# Side-chain replacements in a minibinder against cytochrome c

The target is cytochrome c from Alphaproteobacteria.

Target sequence: MVGIALGAAALAGGWIWLRAKSSGIDYTDSAQVAQGKALYLTHCASCHGEQLQGEPDWQTRKPTGELPAPPHDSSGHTWHHPEQQLFAIIKHGMARFAPPGYKTAMPSFVGVMTDAEIRSVLAYIESTWPPEIHQRRAALDKR

Starting binder sequence: NKLAEFYEKMLEYARKVSKNPEKFTIEEMKEKLAEYVEFYGPSGPFKLSKEKFEKKTKEELVNYLAYLLQ

This is the structural model for those sequences.
Amino acid sequence: MVGIALGAAALAGGWIWLRAKSSGIDYTDSAQVAQGKALYLTHCASCHGEQLQGEPDWQTRKPTGELPAPPHDSSGHTWHHPEQQLFAIIKHGMARFAPPGYKTAMPSFVGVMTDAEIRSVLAYIESTWPPEIHQRRAALDKR
Amino acid sequence: NKLAEFYEKMLEYARKVSKNPEKFTIEEMKEKLAEYVEFYGPSGPFKLSKEKFEKKTKEELVNYLAYLLQ
């Protein structure tokens, strides 16, 4: 129980690190981040802002009934989502995941961006977050 | 993965509330939002606090729950 647990913890640590690398999203990979920035500016910035700041008054429903595009920087709640959920929202659109009555203009990007390109966009977005956010996400993943 | 488990729990709650809001009280929704605040932290880059939902109507709370999960 005790000695085996210490060895298992060391192996689990290595496995977790390899699993994070295998997600295909690495915000420290400058090439992936650069590609992601270009794709973000092409596909995302018109709604989410070139500085990831979201639309003005993003917490207030528009007269059309739609919620505005939220920030992707640390001032929003993008970092609250699991990484796989963020990928799924971009790929399949928000309407697939939203509860009834949620009105969104966030489209599906199937056929517009490949899975690898979506991962690059996420790597870029994540690269803009301060270390405190990354530390918090890591701590929450460990609990 | 605790982050994913908590997020899925909150998403399921938001979906249930949106589907049948009359089956939930304002107080139940505020308690769930307080749990959300406590999980992610109430200050700094989180920009979330109990005062954000204290004066909201039921319809506003339903929308706020869904909004926090987009």

All structures and effects on binding described here are a model's predictions, and none has been measured.

1. The first mutant changes binder Phe39 to Met in the starting design, which serves as the template until a mutant improves on it. Phe39, in helix 2, packs against target Leu140 and Arg143. Predicted affinity decreases. The mutant cannot be placed reliably on the target, so its contacts are unknown. A flexible methionine may cover this surface less well than a flat ring does.

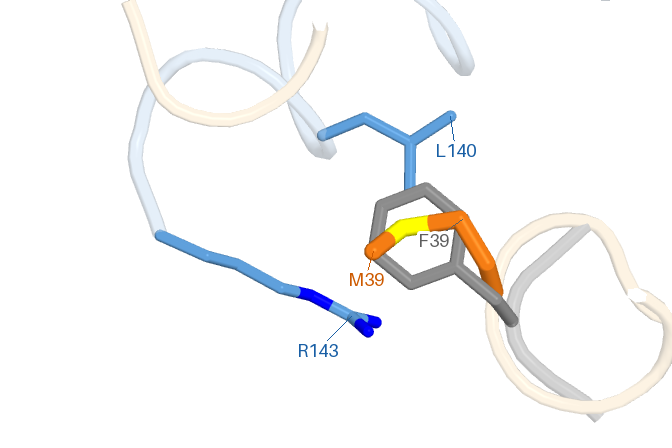
Phe39 to Met beside target Leu140 and Arg143, with the old side chain in gray, the new one in orange and target residues in blue. Throughout, dashed lines are the polar contacts of just the one model drawn; the text counts only contacts that most of the models share.

2. Binder Ser18 to Asp is combined with Leu68 to Ala. Ser18, in helix 1, grazes target Pro99 and Pro100, while Leu68, in helix 4, brushes target His77 and His81. The pair is predicted to be damaging. No dependable binding mode emerges, and such faint original contacts explain little. A charge beside the prolines or a loss of hydrophobic bulk could be responsible.

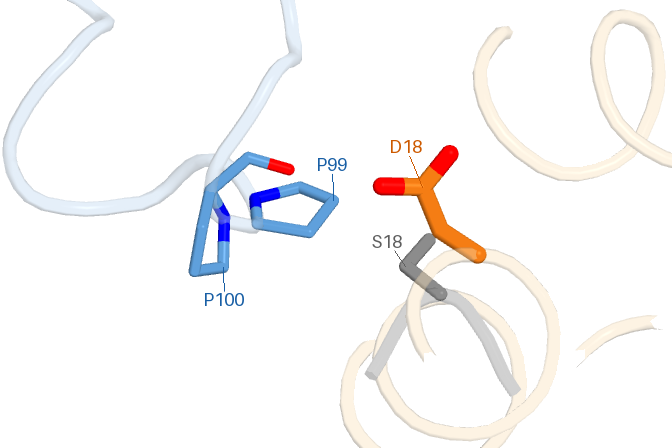
Ser18 to Asp near target Pro99 and Pro100.

3. Two replacements fall in binder helix 1, Leu3 to Phe and Tyr7 to Ile. Leu3 rests against target Asp141. Tyr7 hydrogen-bonds to target His81 and packs against it, Pro82 and Gln85. The result is a predicted loss, with the complex left uncertain. Isoleucine cannot make the tyrosine's hydrogen bond, and phenylalanine may crowd the leucine's site, but the effects cannot be separated.

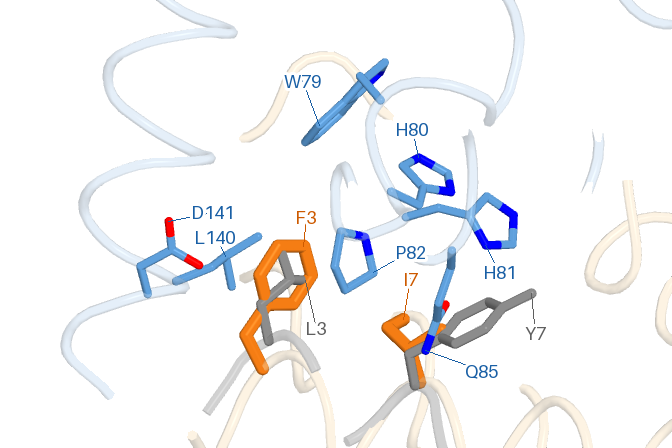
Leu3 to Phe and Tyr7 to Ile, with target His81, Pro82, Gln85 and Asp141.

4. Binder Tyr36 to Asn alters a helix 2 residue that both lies against target His80 and hydrogen-bonds to it. This replacement is expected to reduce affinity. The model finds no convincing placement for the mutant. Asparagine can form hydrogen bonds, but it probably lacks the reach and ring surface to engage the histidine as tyrosine does.

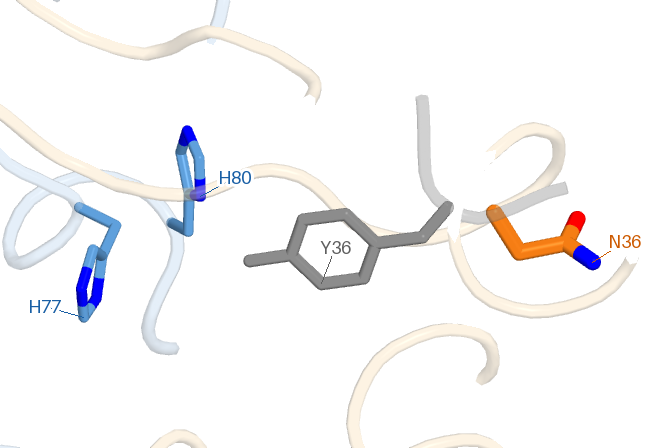
Tyr36 to Asn, overlaid on the template's pose near target His77 and His80.

5. This mutant carries binder Ser18 to Arg and Tyr67 to Phe. Ser18 lies at the fringe of target Pro99 and Pro100. Tyr67, in helix 4, hydrogen-bonds to the backbone of target Trp58 and packs against target Trp58, Gln59, Leu67 and His77. Predicted affinity falls, and the binder's position becomes unclear. Phenylalanine lacks the hydroxyl, but the bulky, charged arginine could equally be the cause.

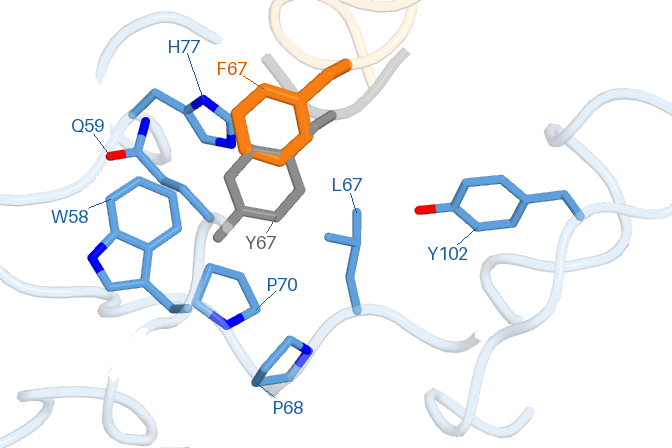
Tyr67 to Phe among target Trp58, Gln59, Leu67 and His77.

6. Binder Tyr40 to Leu accompanies Lys47 to Arg. Tyr40, in helix 2, packs against target Trp79, His80 and Leu140 and hydrogen-bonds to the His80 backbone. Lys47, in a loop, has no persistent partner on the target. A loss of affinity is predicted, without a trustworthy structure. Removing the well-connected tyrosine is the likelier cause, though it is not tested alone here.

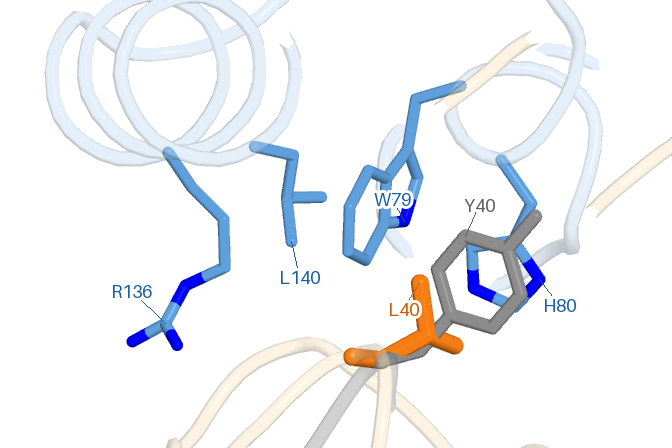
Tyr40 to Leu beside target Trp79, His80, Arg136 and Leu140.

7. Binder Lys2 to Arg changes a residue at the start of helix 1 that leans on target Arg143. The replacement is predicted to be tolerated, with affinity about the same, and the template is retained. Arg2 lies against target Lys142 instead. One long cationic side chain apparently serves as well as another at this edge.

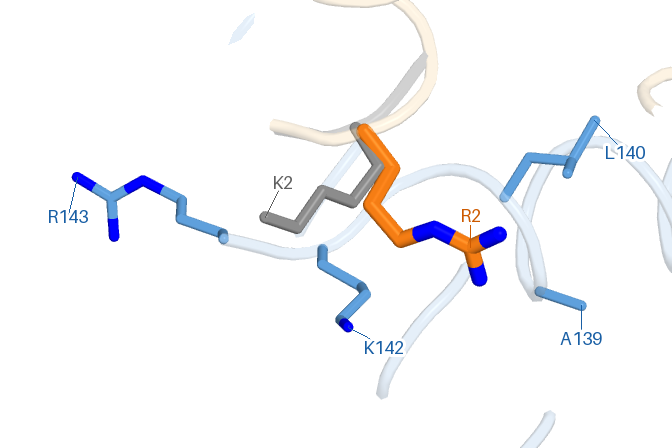
Lys2 to Arg near target Lys142 and Arg143.

8. Binder Phe39 to Glu puts a carboxylate in place of the ring that meets target Leu140 and Arg143. The change is predicted to be damaging. No reliable complex is obtained, despite the chance of pairing with the arginine. Taken with the methionine mutant, this suggests that the site favors aromatic packing.

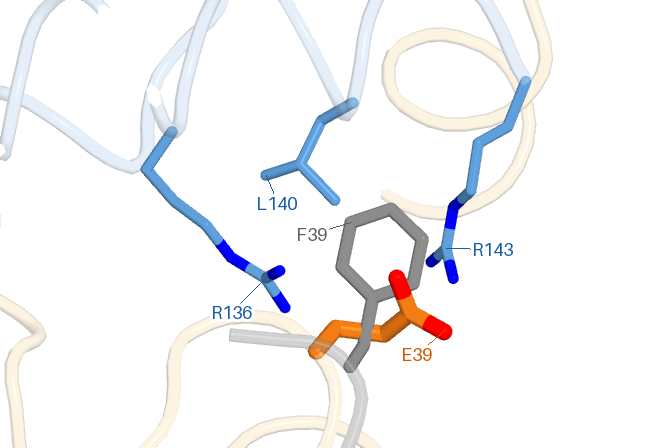
Phe39 to Glu, overlaid on the template's pose beside target Arg136, Leu140 and Arg143.

9. Binder Glu8 to Tyr replaces a helix 1 residue that makes no lasting contact with the target. Predicted affinity increases, and this mutant becomes the template. Tyr8 packs against target Pro82 and Gln85 and hydrogen-bonds to Gln85. The ring probably extends the patch already covered by binder Tyr7, offering a flat face to the proline and a polar group to the glutamine.

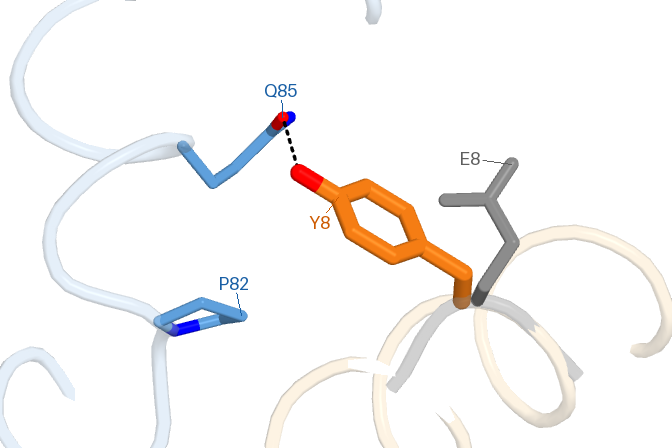
Glu8 to Tyr beside target Pro82 and Gln85.

10. Binder Leu3 to Glu is paired with Leu69 to Met. In the template, Leu3 packs against target Pro82, Arg137, Leu140 and Asp141. Leu69, in helix 4, touches target Pro99 and makes a backbone hydrogen bond to target His81. Together the replacements are expected to reduce affinity. Glu3 forms a salt bridge with target Arg136, while Met69 only skims target His81 and Gln85. Binder Tyr64 and Tyr67 gain contacts, but Tyr8 loses its hold on target Gln85. The new interactions apparently do not repay those given up.

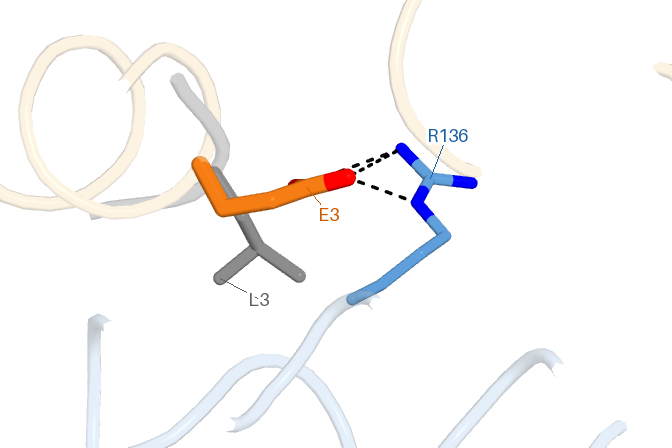
Leu3 to Glu near target Arg136, with the template laid onto the mutant's pose.

11. Binder Tyr40 to Glu is tested alone. Besides its contacts with target Trp79, His80 and Leu140, Tyr40 in this template bonds through its backbone to target Arg136. The predicted loss is large, and the model cannot settle on a binding mode. A short, charged side chain presumably cannot fill a site lined by rings and a leucine, and would be costly to bury there.

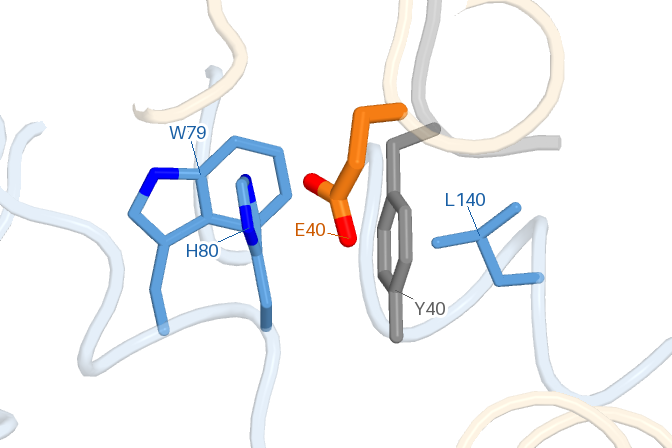
Tyr40 to Glu, overlaid on the template's pose among target Trp79, His80 and Leu140.

12. The next mutant combines binder Phe24 to Tyr with Ala66 to Asp. Phe24 sits in a loop without steady target contact, and Ala66, in helix 4, touches target Tyr102. The pair is predicted to be strongly advantageous and becomes the template. Asp66 forms a salt bridge with target Arg61, keeps the packing on Tyr102 and adds a backbone hydrogen bond to it. Binder Ser43 gains a hydrogen bond to target His80 and Leu69 meets target Tyr102, while binder Pro45 leaves target Ser75. Since Tyr24 still makes no steady contact, charge pairing by Asp66 is the more plausible explanation, although neither replacement is isolated.

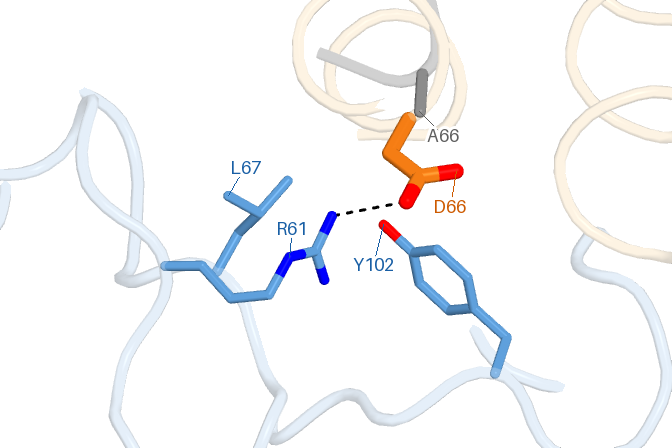
Ala66 to Asp with target Arg61, Leu67 and Tyr102.

13. Binder Phe39 to Leu and Tyr40 to Arg change adjacent residues of helix 2. Between them, the rings cover target Trp79, His80, Leu140 and Arg143, and both backbones hydrogen-bond to target Arg136. Predicted affinity decreases sharply, and no credible placement is found. Both aromatic surfaces are gone, and Arg40 may also be repelled by the target's nearby arginines.

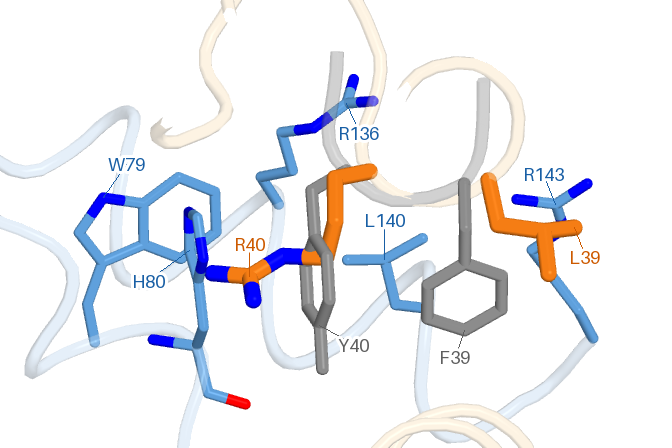
Phe39 to Leu and Tyr40 to Arg, overlaid on the template's pose near target Trp79, His80, Arg136, Leu140 and Arg143.

14. In binder helix 1, Leu3 to Asp is joined by Arg15 to Leu. Leu3 nestles among target Pro82, Arg137, Leu140 and Asp141, and Arg15 hydrogen-bonds to the backbone of target Phe97. The combination is expected to reduce affinity greatly. Asp3 still touches Leu140 and Asp141 and bonds to the backbone of target Lys142, but no longer packs on Pro82 or Arg137. Leu15 rests on target Ala98 and Pro99 without a hydrogen bond. Binder Tyr8, Tyr40 and Asp66 also lose contacts. Like charges meeting at Asp141 and the missing bond to Phe97 may both contribute.

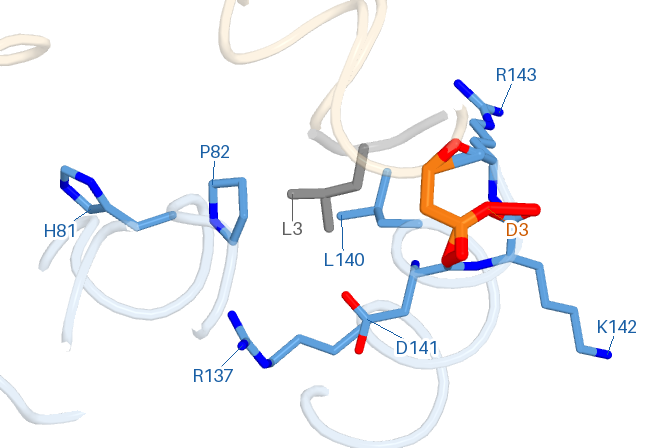
Leu3 to Asp near target Pro82, Arg137, Leu140, Asp141 and Lys142.

15. Binder Tyr40 to Asn is made together with Tyr67 to Gln. Tyr40 occupies the site formed by target Trp79, His80 and Leu140. Tyr67 packs against target Trp58, Leu67 and His77, with hydrogen bonds to the Trp58 backbone and, through its own backbone, to His77. A large loss is predicted. Asn40 retains only a hydrogen bond to His80. Gln67 keeps its contacts with target Leu67 and His77's bond, but trades Trp58 for Gln59. Binder helix 1 also rearranges its contacts, with Leu3 and Ala4 leaving target Pro82. Lost packing at position 40 would fit the earlier mutants, though Gln67 may add to the cost.

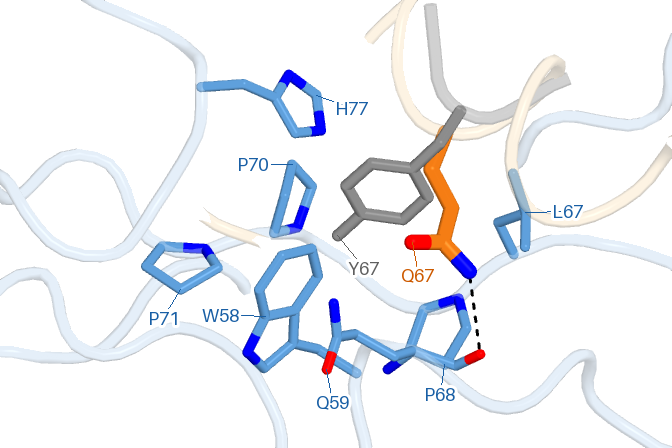
Tyr67 to Gln among target Trp58, Gln59, Leu67 and His77.

16. Binder Lys2 to Phe is combined with Tyr67 to Ile. Lys2 lies against target Asp141 and Arg143, and Tyr67 has the same contacts with target Trp58, Leu67 and His77. These replacements are expected to enhance affinity, and both are kept. Phe2 packs against target Lys142 and Arg143, perhaps suiting these cationic neighbors better than lysine does. Ile67 packs against target Trp58, Gln59 and Leu67 and preserves the backbone bond to His77. Binder Asn63 shifts its hydrogen bond from target Arg61 to the Gln59 backbone, and Phe39 loses target Arg143. The tyrosine's bond to Trp58 appears dispensable here, but the gain cannot be assigned to either replacement alone.

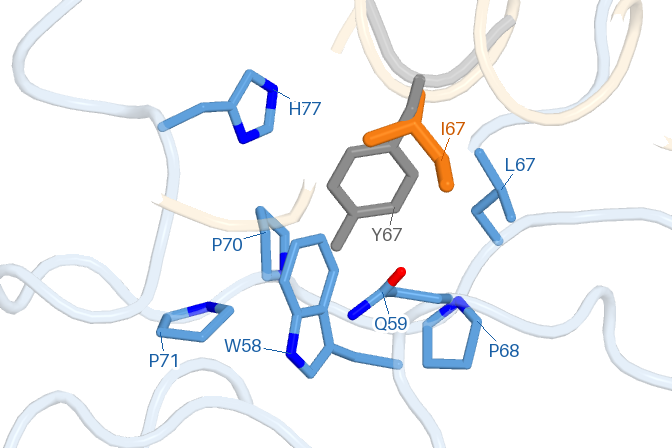
Tyr67 to Ile among target Trp58, Gln59, Leu67 and His77.

Mutant 16 is the best design, with a confidently modelled interface and a large predicted gain over the start. It carries Lys2 to Phe, Glu8 to Tyr, Phe24 to Tyr, Ala66 to Asp and Tyr67 to Ile.

Final binder sequence: NFLAEFYYKMLEYARKVSKNPEKYTIEEMKEKLAEYVEFYGPSGPFKLSKEKFEKKTKEELVNYLDILLQ

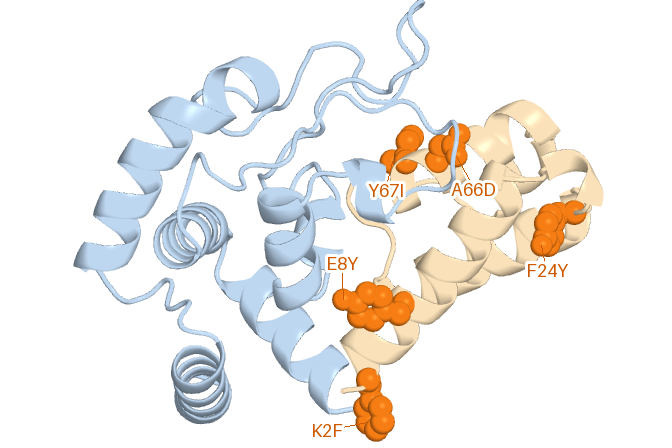
The final complex, with the target in pale blue, the binder in pale orange and the side chains that differ from the start as orange spheres.

The predictions favor aromatic residues on binder helix 2: Tyr40 against target Trp79, His80 and Leu140, Tyr36 on His80, and Phe39 on Leu140. On helix 1 they favor Tyr8 beside Tyr7, covering target Pro82 and Gln85. Evidence from paired replacements also supports keeping binder Leu3, Tyr7 and Arg15, and placing an acid at binder position 66 opposite target Arg61, a nonpolar isoleucine at 67 against target Trp58 and Leu67, and a ring at 2 beside target Lys142 and Arg143. They disfavor non-aromatic residues at binder positions 36, 39 and 40 and, less certainly, acids at position 3 and charges at 18. A new salt bridge appears most useful where it adds to existing packing without displacing it.